The target is a DNA-directed RNA polymerase subunit from Mesangiospermae.

Target sequence: MFFHIVLERNMQLHPRHFGPHLRDKLVSKLIKDVEGTCSGRHGFVVAITGVEEIGKGLIREGTGYVTFPVKYQCVVFRPFKGEILEAVVTMVNKMGFFAEAGPVQIFVSNHVKIQKESEVRLKVIGTRVDATEIFCIGTIKDDFLGVISDPGAAV

Starting minibinder: SSEEAIQQALDLAQEKVEKGKPKLIILIIMFMWIQLGDAEAFEEFLKRLKELAEENGVSLKYEMHGPNSYSAELTYIEDGEEKTVRVSQN

Modelled complex:
């Protein structure tokens, strides 16, 4: 599921980057550091939608780097048990298949023939969100679940 | 049988390590927890999986926290960097 939340991050910037474009540099660094990563228990950061606040910079003793507390708005994705996902099959074996739905790595136990690159609709029955990865166990054992399309299907 | 399921999962884990995709072992662990439904059989699987992983340069640490709970930690090299992934179940 997608969530719009506010997160806070302490952003460090070397004084050589100070100047009239400080805010732009800080925001660009934030986007580079955060978008496309997992934010612990919050999920995968899909996009930063705004910067709510940039706090006063604090000089770190001994290094000269300045730390800015930044509050930002973002869209995150986190899978939920019972959620329906559409995924693309990446690997097939005797036990089932592996698939991907965006940043999500999925395994589905399956005895029915499934082609690599097929698009499938599956239900999430187990989840794990890590610092860099999202893992799900899925099922296609319901009437509306299973193959949506195969590679090379006629128009 | 439990032994057949464990052996198939170990064969799959071996394949993913050989293909340079050791992080997919996390999915195998999560699946086997659901598939086996028995903490003793699952711990036997984890014990054998740990040996397999170590033979292939992948570290697996695990702990059973009772009949309905476990934690596991997989450590491997990706792009010259050491990476660690954790999974737990209630």
């Amino acid at each position: 599921m997608f969530f719009h939340i506010v997160l806070e991050r302490n952003m460090q910037l070397h004084p050589r980057h100070f100047g009239p474009h400080l805010r732009d540099k800080l925001v660009s660094k934030l986007i580079k550091d955060v978008e496309g990563t997992c934010s612990g228990r919050h999920g995968f950061v899909v996009a930063i939608t705004g910067v709510e606040e940039i706090g006063k910079g604090l000089i770190r003793e001994g290094t000269g780097y300045v730390t800015f507390p930044v509050k930002y708005q973002c869209v995150v994705f986190r899978p939920f048990k019972g959620e329906i996902l559409e995924a693309v099959v990446t690997m097939v074996n005797k036990m089932g298949f592996f698939a991907e739905a965006g940043p999500v790595q999925i395994f589905v136990s399956n005895h029915v023939k499934i082609q690599k690159e097929s698009e499938v609709r599956l239900k999430v029955i187990g989840t794990r969100v890590d610092a860099t990865e999202i893992f799900c166990i899925g099922t296609i054992k319901d009437d509306f679940l299973g193959v949506i399309s195969d590679p090379g299907a006629a128009v | 049988s439990s032994e057949e399921a464990i052996q198939q999962a170990l064969d799959l884990a071996q394949e993913k390590v050989e293909k340079g995709k050791p992080k997919l072992i996390i999915l195998i662990i999560m699946f086997m927890w659901i598939q086996l439904g028995d903490a003793e059989a699952f711990e036997e699987f984890l014990k054998r999986l740990k040996e397999l992983a170590e033979e292939n340069g992948v570290s697996l640490k695990y702990e059973m926290h009772g009949p309905n709970s476990y934690s596991a930690e997989l450590t491997y090299i990706e792009d010259g960097e050491e990476k660690t992934v954790r999974v737990s179940q209630n």

All structures and binding outcomes here were computed, not measured.

## Round 1: Ile26→Trp

Ile26, on the binder's second helix, rested against target Phe135. Replacing it with tryptophan decreased predicted binding. The variant could not be placed reliably on the target, so it is only an inference that the indole was too bulky.

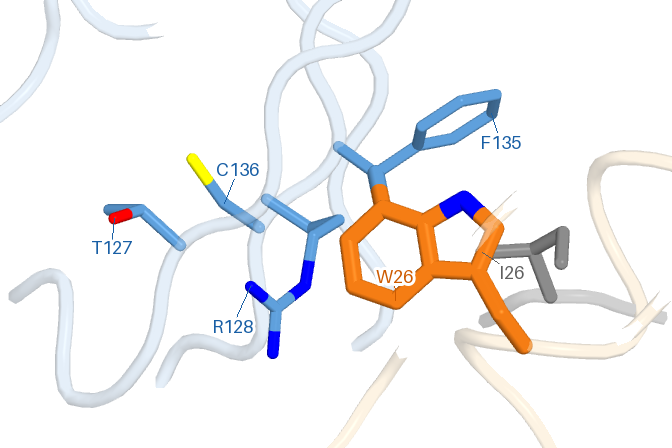
Ile26→Trp, with the old side chain gray, the new one orange, and target residues including Arg128 and Phe135 blue. Throughout, dashed lines are the polar contacts of just the one model drawn; a bond that most other predictions lack is treated as absent in the text.

## Round 2: Leu27→Phe

Binder Leu27, next along the helix, sat among target Phe98, Gln105, Ile106, Phe107 and Phe135. According to the model, phenylalanine here likely diminished binding. No dependable complex emerged; a rigid ring may have fitted poorly between the target's own rings.

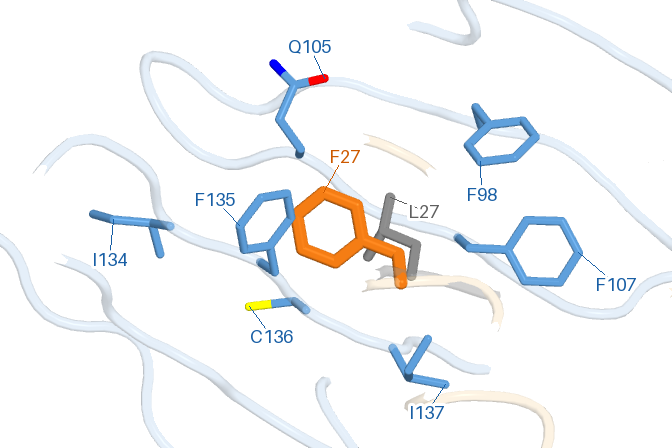
Leu27→Phe overlaid on the earlier pose, with target Phe98, Phe107 and Phe135.

## Round 3: Asp11→Glu

Asp11, on the binder's first helix, had no lasting contact with the target. With glutamate there, computed affinity rose, and this became the running best.

Glu11 made no steady contact either. Elsewhere, binder Leu24 reached target Met91, the backbone of binder Arg86 hydrogen-bonded to target Asp130, and binder Ile34 lost target Ile125. Glutamate suits helices better than aspartate, so the benefit may have been indirect.

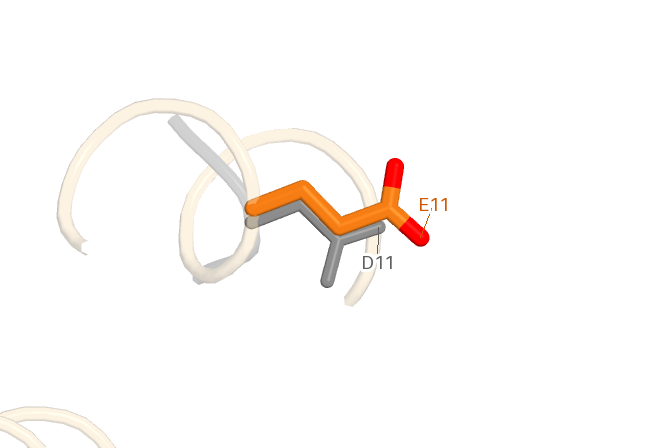
Asp11→Glu, with no target residue near enough to draw.

## Round 4: Leu27→Ser

Serine replaced binder Leu27 amid the target's three phenylalanines. The interaction was predicted to be strongly disfavored, with no trustworthy binding geometry. A small polar side chain probably left this hydrophobic patch unfilled.

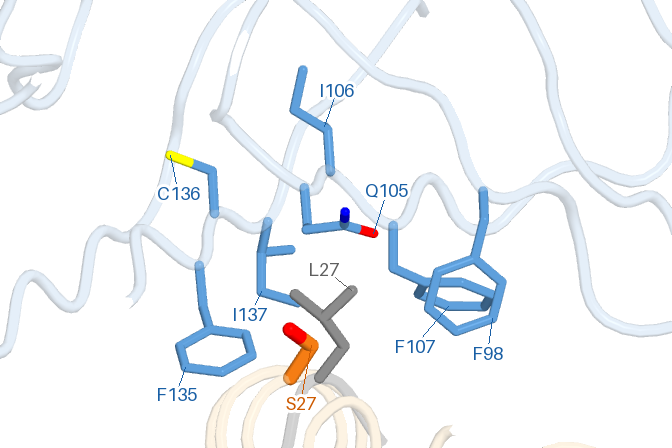
Leu27→Ser among target Phe98, Phe107 and Phe135.

## Round 5: Ala5→Leu

Ala5, early in the binder's first helix, only grazed target Met95. After replacement with leucine, the modelled complex was about equally stable, and the running best stood. Leucine also just brushed Met95, apparently burying little extra surface.

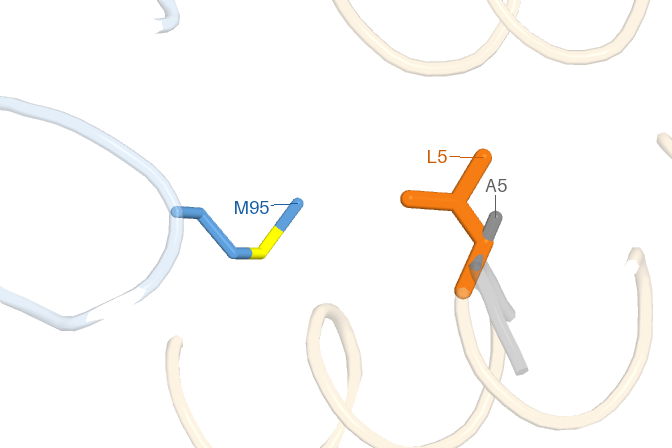
Ala5→Leu beside target Met95.

## Round 6: Lys21→Arg, Leu24→Phe, Phe31→Tyr

The binder's loop residue Lys21 touched target Met91. On its second helix, Leu24 met target Met91 and Phe98, while Phe31 met target Met95, Phe107 and Ser109. Together, the three replacements appeared to weaken predicted binding greatly. No clear docking arrangement remained. Each added bulk, so crowding is plausible, but none can be blamed individually.

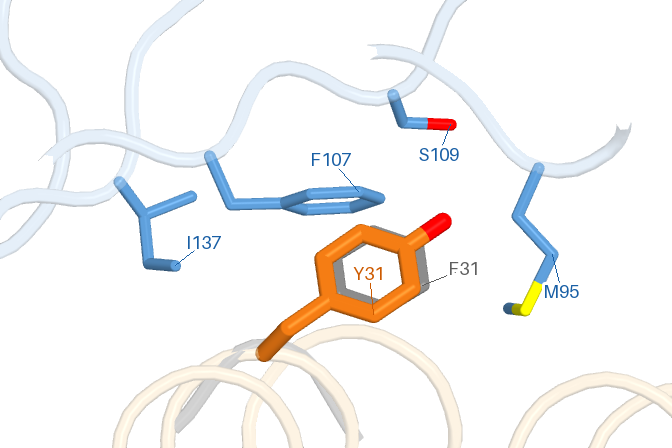
Phe31→Tyr superimposed on the earlier pose, with target Met95, Phe107 and Ser109.

## Round 7: Leu24→Trp

Binder Leu24, lying against target Met91 and Phe98, became tryptophan. Predicted binding dropped sharply, and the model could not settle on a complex. The large indole may have held the helix away from the target's sheet.

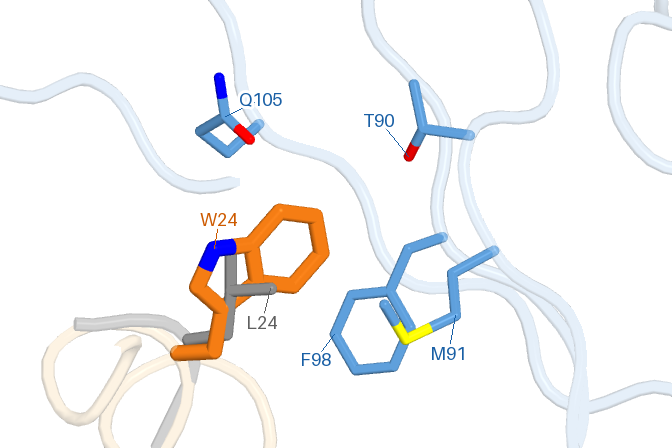
Leu24→Trp near target Met91, Phe98 and Gln105.

## Round 8: Leu27→Phe with Glu11

Phenylalanine again replaced binder Leu27 in the target's aromatic cluster, now in the design carrying Glu11. The model indicated a severe loss of binding and gave no reliable placement. Poor steric fit remained the likely reason.

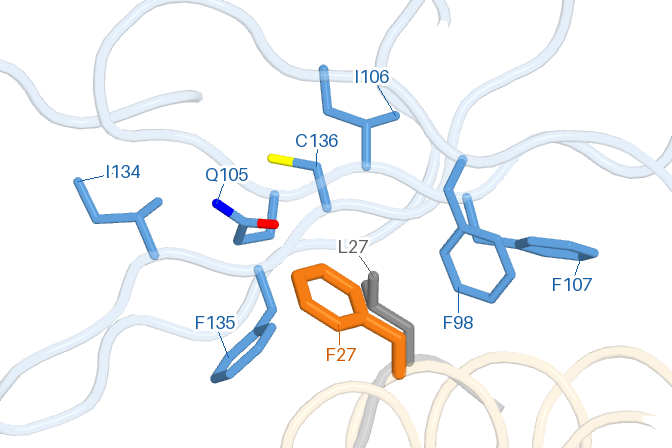
Leu27→Phe laid over the earlier pose, with target Phe98, Ile106, Phe107 and Phe135.

## Round 9: Ile34→Tyr

Ile34, late in the binder's second helix, leaned on target Ile137. With tyrosine in its place, expected affinity fell steeply. The new contacts were uncertain, but a long, polar-tipped ring may not suit this aliphatic contact.

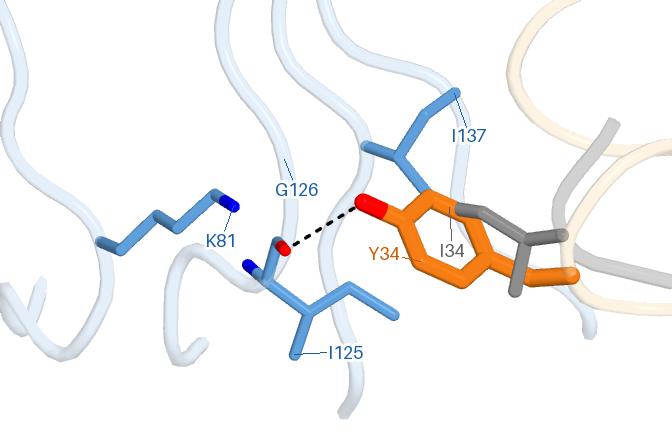
Ile34→Tyr near target Lys81, Ile125 and Ile137.

## Round 10: Leu27→Ile

Binder Leu27, between target Phe98, Phe107 and Phe135, was swapped for its isomer. The interaction was computed to be disfavored, with no convincing bound arrangement. Isoleucine has the same size but branches closer to the backbone, suggesting that shape mattered as well as hydrophobicity.

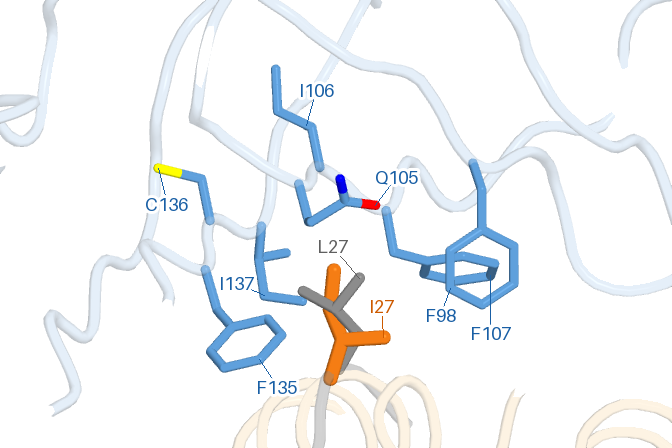
Leu27→Ile among target Phe98, Phe107 and Phe135.

## Round 11: Met32→Phe

Met32, on the binder's second helix, had only a glancing contact with target Met95. Following replacement with phenylalanine, the modelled complex was far less stable and its geometry uncertain. That faint contact does not explain so large a loss.

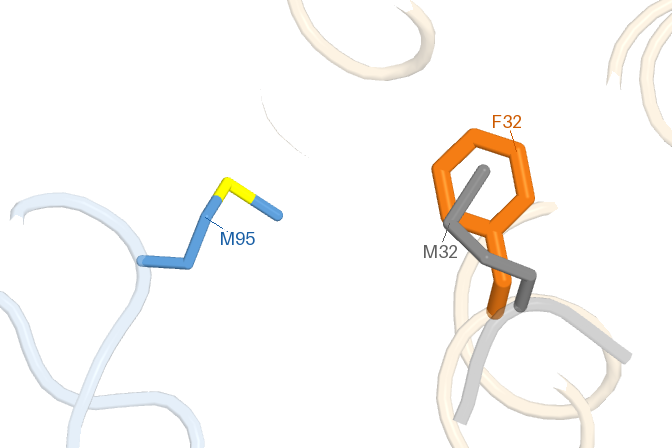
Met32→Phe beside target Met95.

## Round 12: Met30→Gln, Thr84→Tyr, Gln89→Asp

Binder Met30 reached from the second helix to target Thr127, Arg128, Phe135 and Ile137. On the binder's third strand, Thr84 skimmed target Asp130 and Gln89 had no regular partner. As a set, the replacements appeared highly unfavorable in the prediction, leaving no credible complex. Making position 30 polar could have spoiled its packing, though that replacement was not isolated.

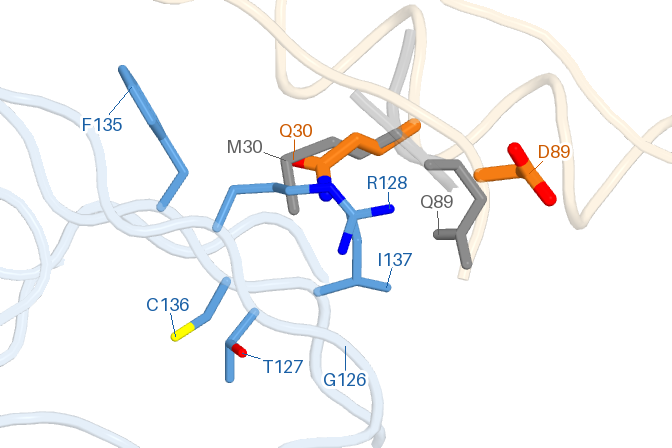
Met30→Gln and Gln89→Asp, with target Thr127, Arg128, Phe135 and Ile137.

## Round 13: Met30→His, Phe31→Leu, Asn90→Asp

Binder Met30 covered the patch around target Phe135 and Ile137, binder Phe31 lay by target Met95 and Phe107, and the binder's terminal Asn90 made no consistent contact. The combination brought a large decrease in predicted binding. Lost hydrophobic packing is one possibility, but without a reliable structure or single replacements, the cause stayed open.

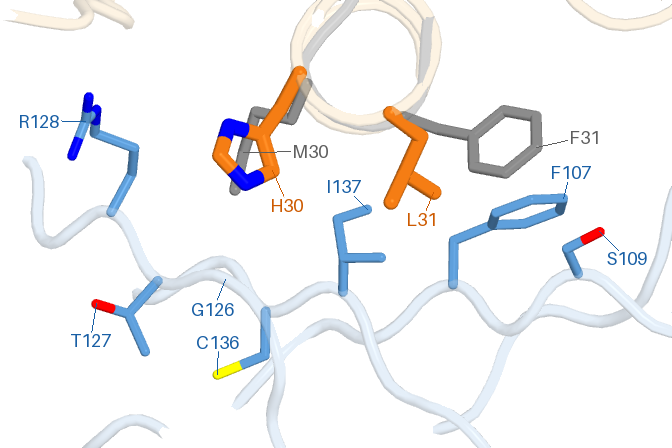
Met30→His and Phe31→Leu overlaid on the earlier pose, with target Phe107, Arg128 and Ile137.

## Round 14: Asn90→Arg

Binder Asn90, with no steady hold on the target, became arginine. From what the model said, this likely cut binding heavily, and the binder's placement became doubtful. The contacts offer no explanation, although added positive charge might be unwelcome on a strand running past target Arg128.

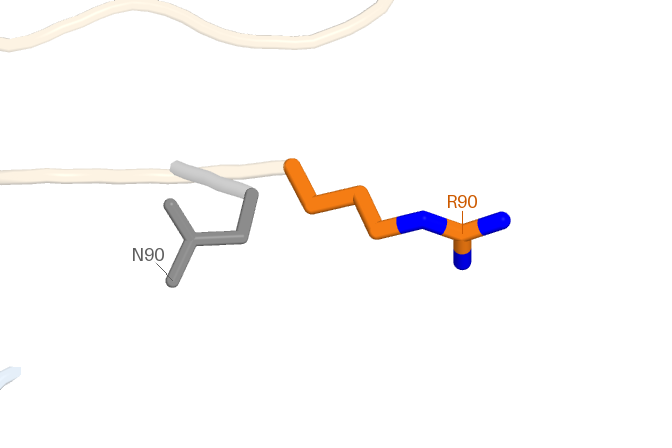
Asn90→Arg superimposed on the earlier pose, with no target residue close enough to show.

## Round 15: Gln89→Glu

Gln89, on the binder's third strand, lacked a persistent target contact. With glutamate there, predicted affinity increased, and the replacement joined Glu11 in the running best. Glu89 formed no stable contact either. Longer-range attraction to target Arg128 is possible, but remains a guess.

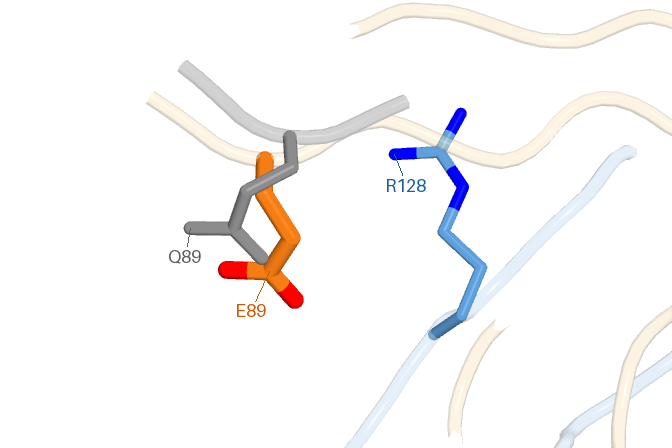
Gln89→Glu with target Arg128.

## Round 16: Gln8→Glu

Gln8, on the binder's first helix, lay against target Met95. In the glutamate variant, the interaction was predicted to be favored, and it became the running best.

Glu8 kept the Met95 contact, and binder Glu15 gained a hydrogen bond to target Asn93. The similar shape probably preserved packing while adding negative charge near target Lys94.

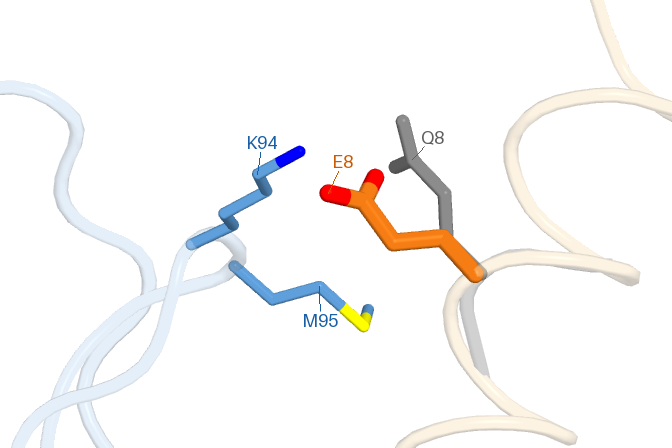
Gln8→Glu beside target Lys94 and Met95.

## Round 17: Ala5→Leu, Lys16→Leu, Phe31→Gln

On the binder's first helix, Ala5 now had no steady contact, and Lys16 lay across target Met91 and Phe98. Binder Phe31 touched target Met95, Phe107 and Ser109. After all three replacements, the computed complex was more stable, and they were carried forward.

Leu5 grazed target Met95, Leu16 kept the lysine's partners, and Gln31 met target Phe107 and Ile137. Binder Glu11 gained a salt bridge to target Lys94, and binder Glu15 and Lys19 reached target Met91, while binder Lys21, Ile34 and Val85 each lost a contact. Leucine plausibly suited the greasy surface facing position 16 better than lysine did. Still, only Ala5→Leu had been tried alone, with little effect, so the credit cannot be assigned.

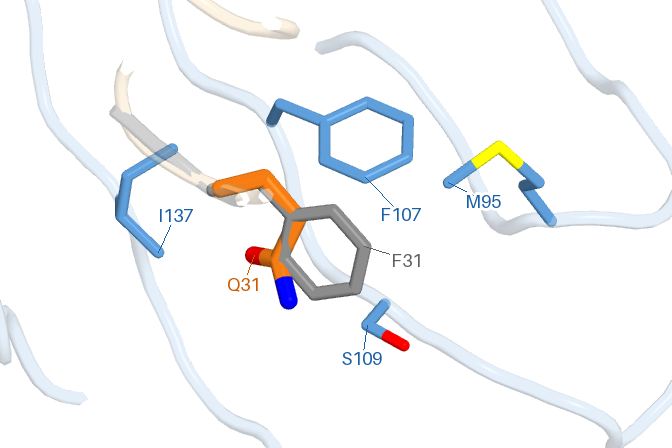
Phe31→Gln with target Met95, Phe107, Ser109 and Ile137.

## Round 18: Glu8→Val, Glu11→Trp, Glu15→Thr

Binder Glu8 touched target Lys94 and Met95, binder Glu11 paired with that lysine, and binder Glu15 contacted target Met91 while hydrogen-bonding to Asn93. Taken together, the replacements appeared to disfavor predicted binding strongly, and the running best was kept.

Val8 retained both neighbors, but Trp11 merely brushed target Asn93 and Thr15 had no lasting contact. New packing of binder Gln31 and Met32 against target Met95, and of binder Val85 against target Asp130, apparently could not offset the lost salt bridge and hydrogen bond.

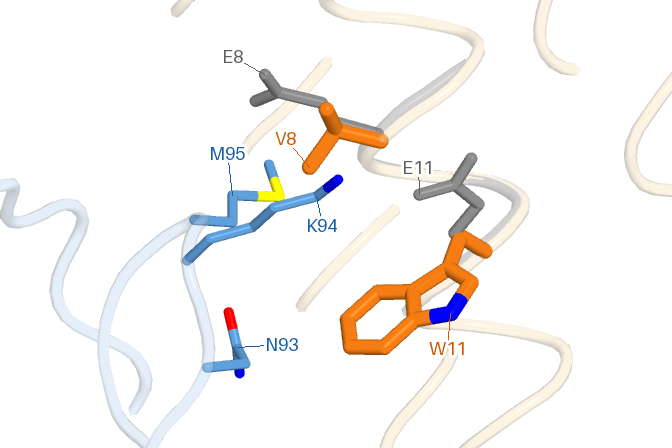
Glu8→Val and Glu11→Trp beside target Asn93, Lys94 and Met95.

## The best design and what the target wants

The round 17 design was best overall, with far better predicted binding than the start and a confidently modelled interface. It carried Ala5→Leu, Gln8→Glu, Asp11→Glu, Lys16→Leu, Phe31→Gln and Gln89→Glu.

Final sequence: SSEELIQEALELAQELVEKGKPKLIILIIMQMWIQLGDAEAFEEFLKRLKELAEENGVSLKYEMHGPNSYSAELTYIEDGEEKTVRVSEN

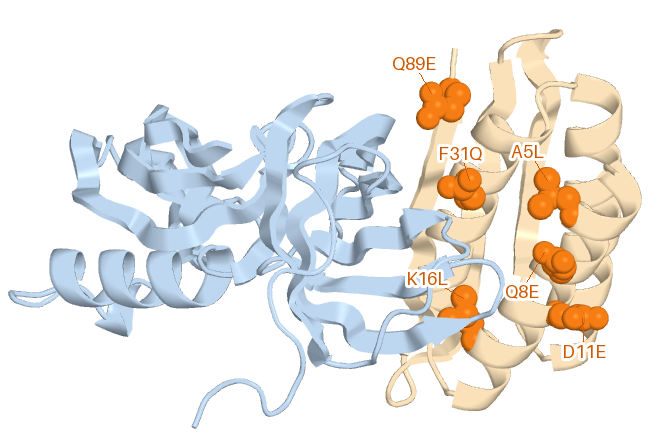
The final complex, with the target pale blue, the binder pale orange, and side chains that differ from the start as orange spheres.

The predictions favor medium-sized hydrophobic side chains over the target's sheet. Binder Leu27 is central, fitting among target Phe98, Phe107 and Phe135, where larger, smaller and differently branched replacements all fared worse. Binder Leu12, Leu16, Leu24, Ile26, Met30 and Ile34 extend that surface from target Met91 to Ile137. Position 31 can take glutamine, at least alongside Leu5 and Leu16.

Around this core, the predictions favor glutamates at binder positions 8, 11 and 15, facing target Asn93 and Lys94, and another at 89. The modelled interface also pairs binder Lys23 with target Glu133, and uses backbone hydrogen bonds from binder Arg86 and Ser88 to target Asp130 and Arg128. The things to avoid are aromatic replacements at binder positions 24, 26, 27, 32 and 34, arginine at 90, and stripping the first helix of those three glutamates at once.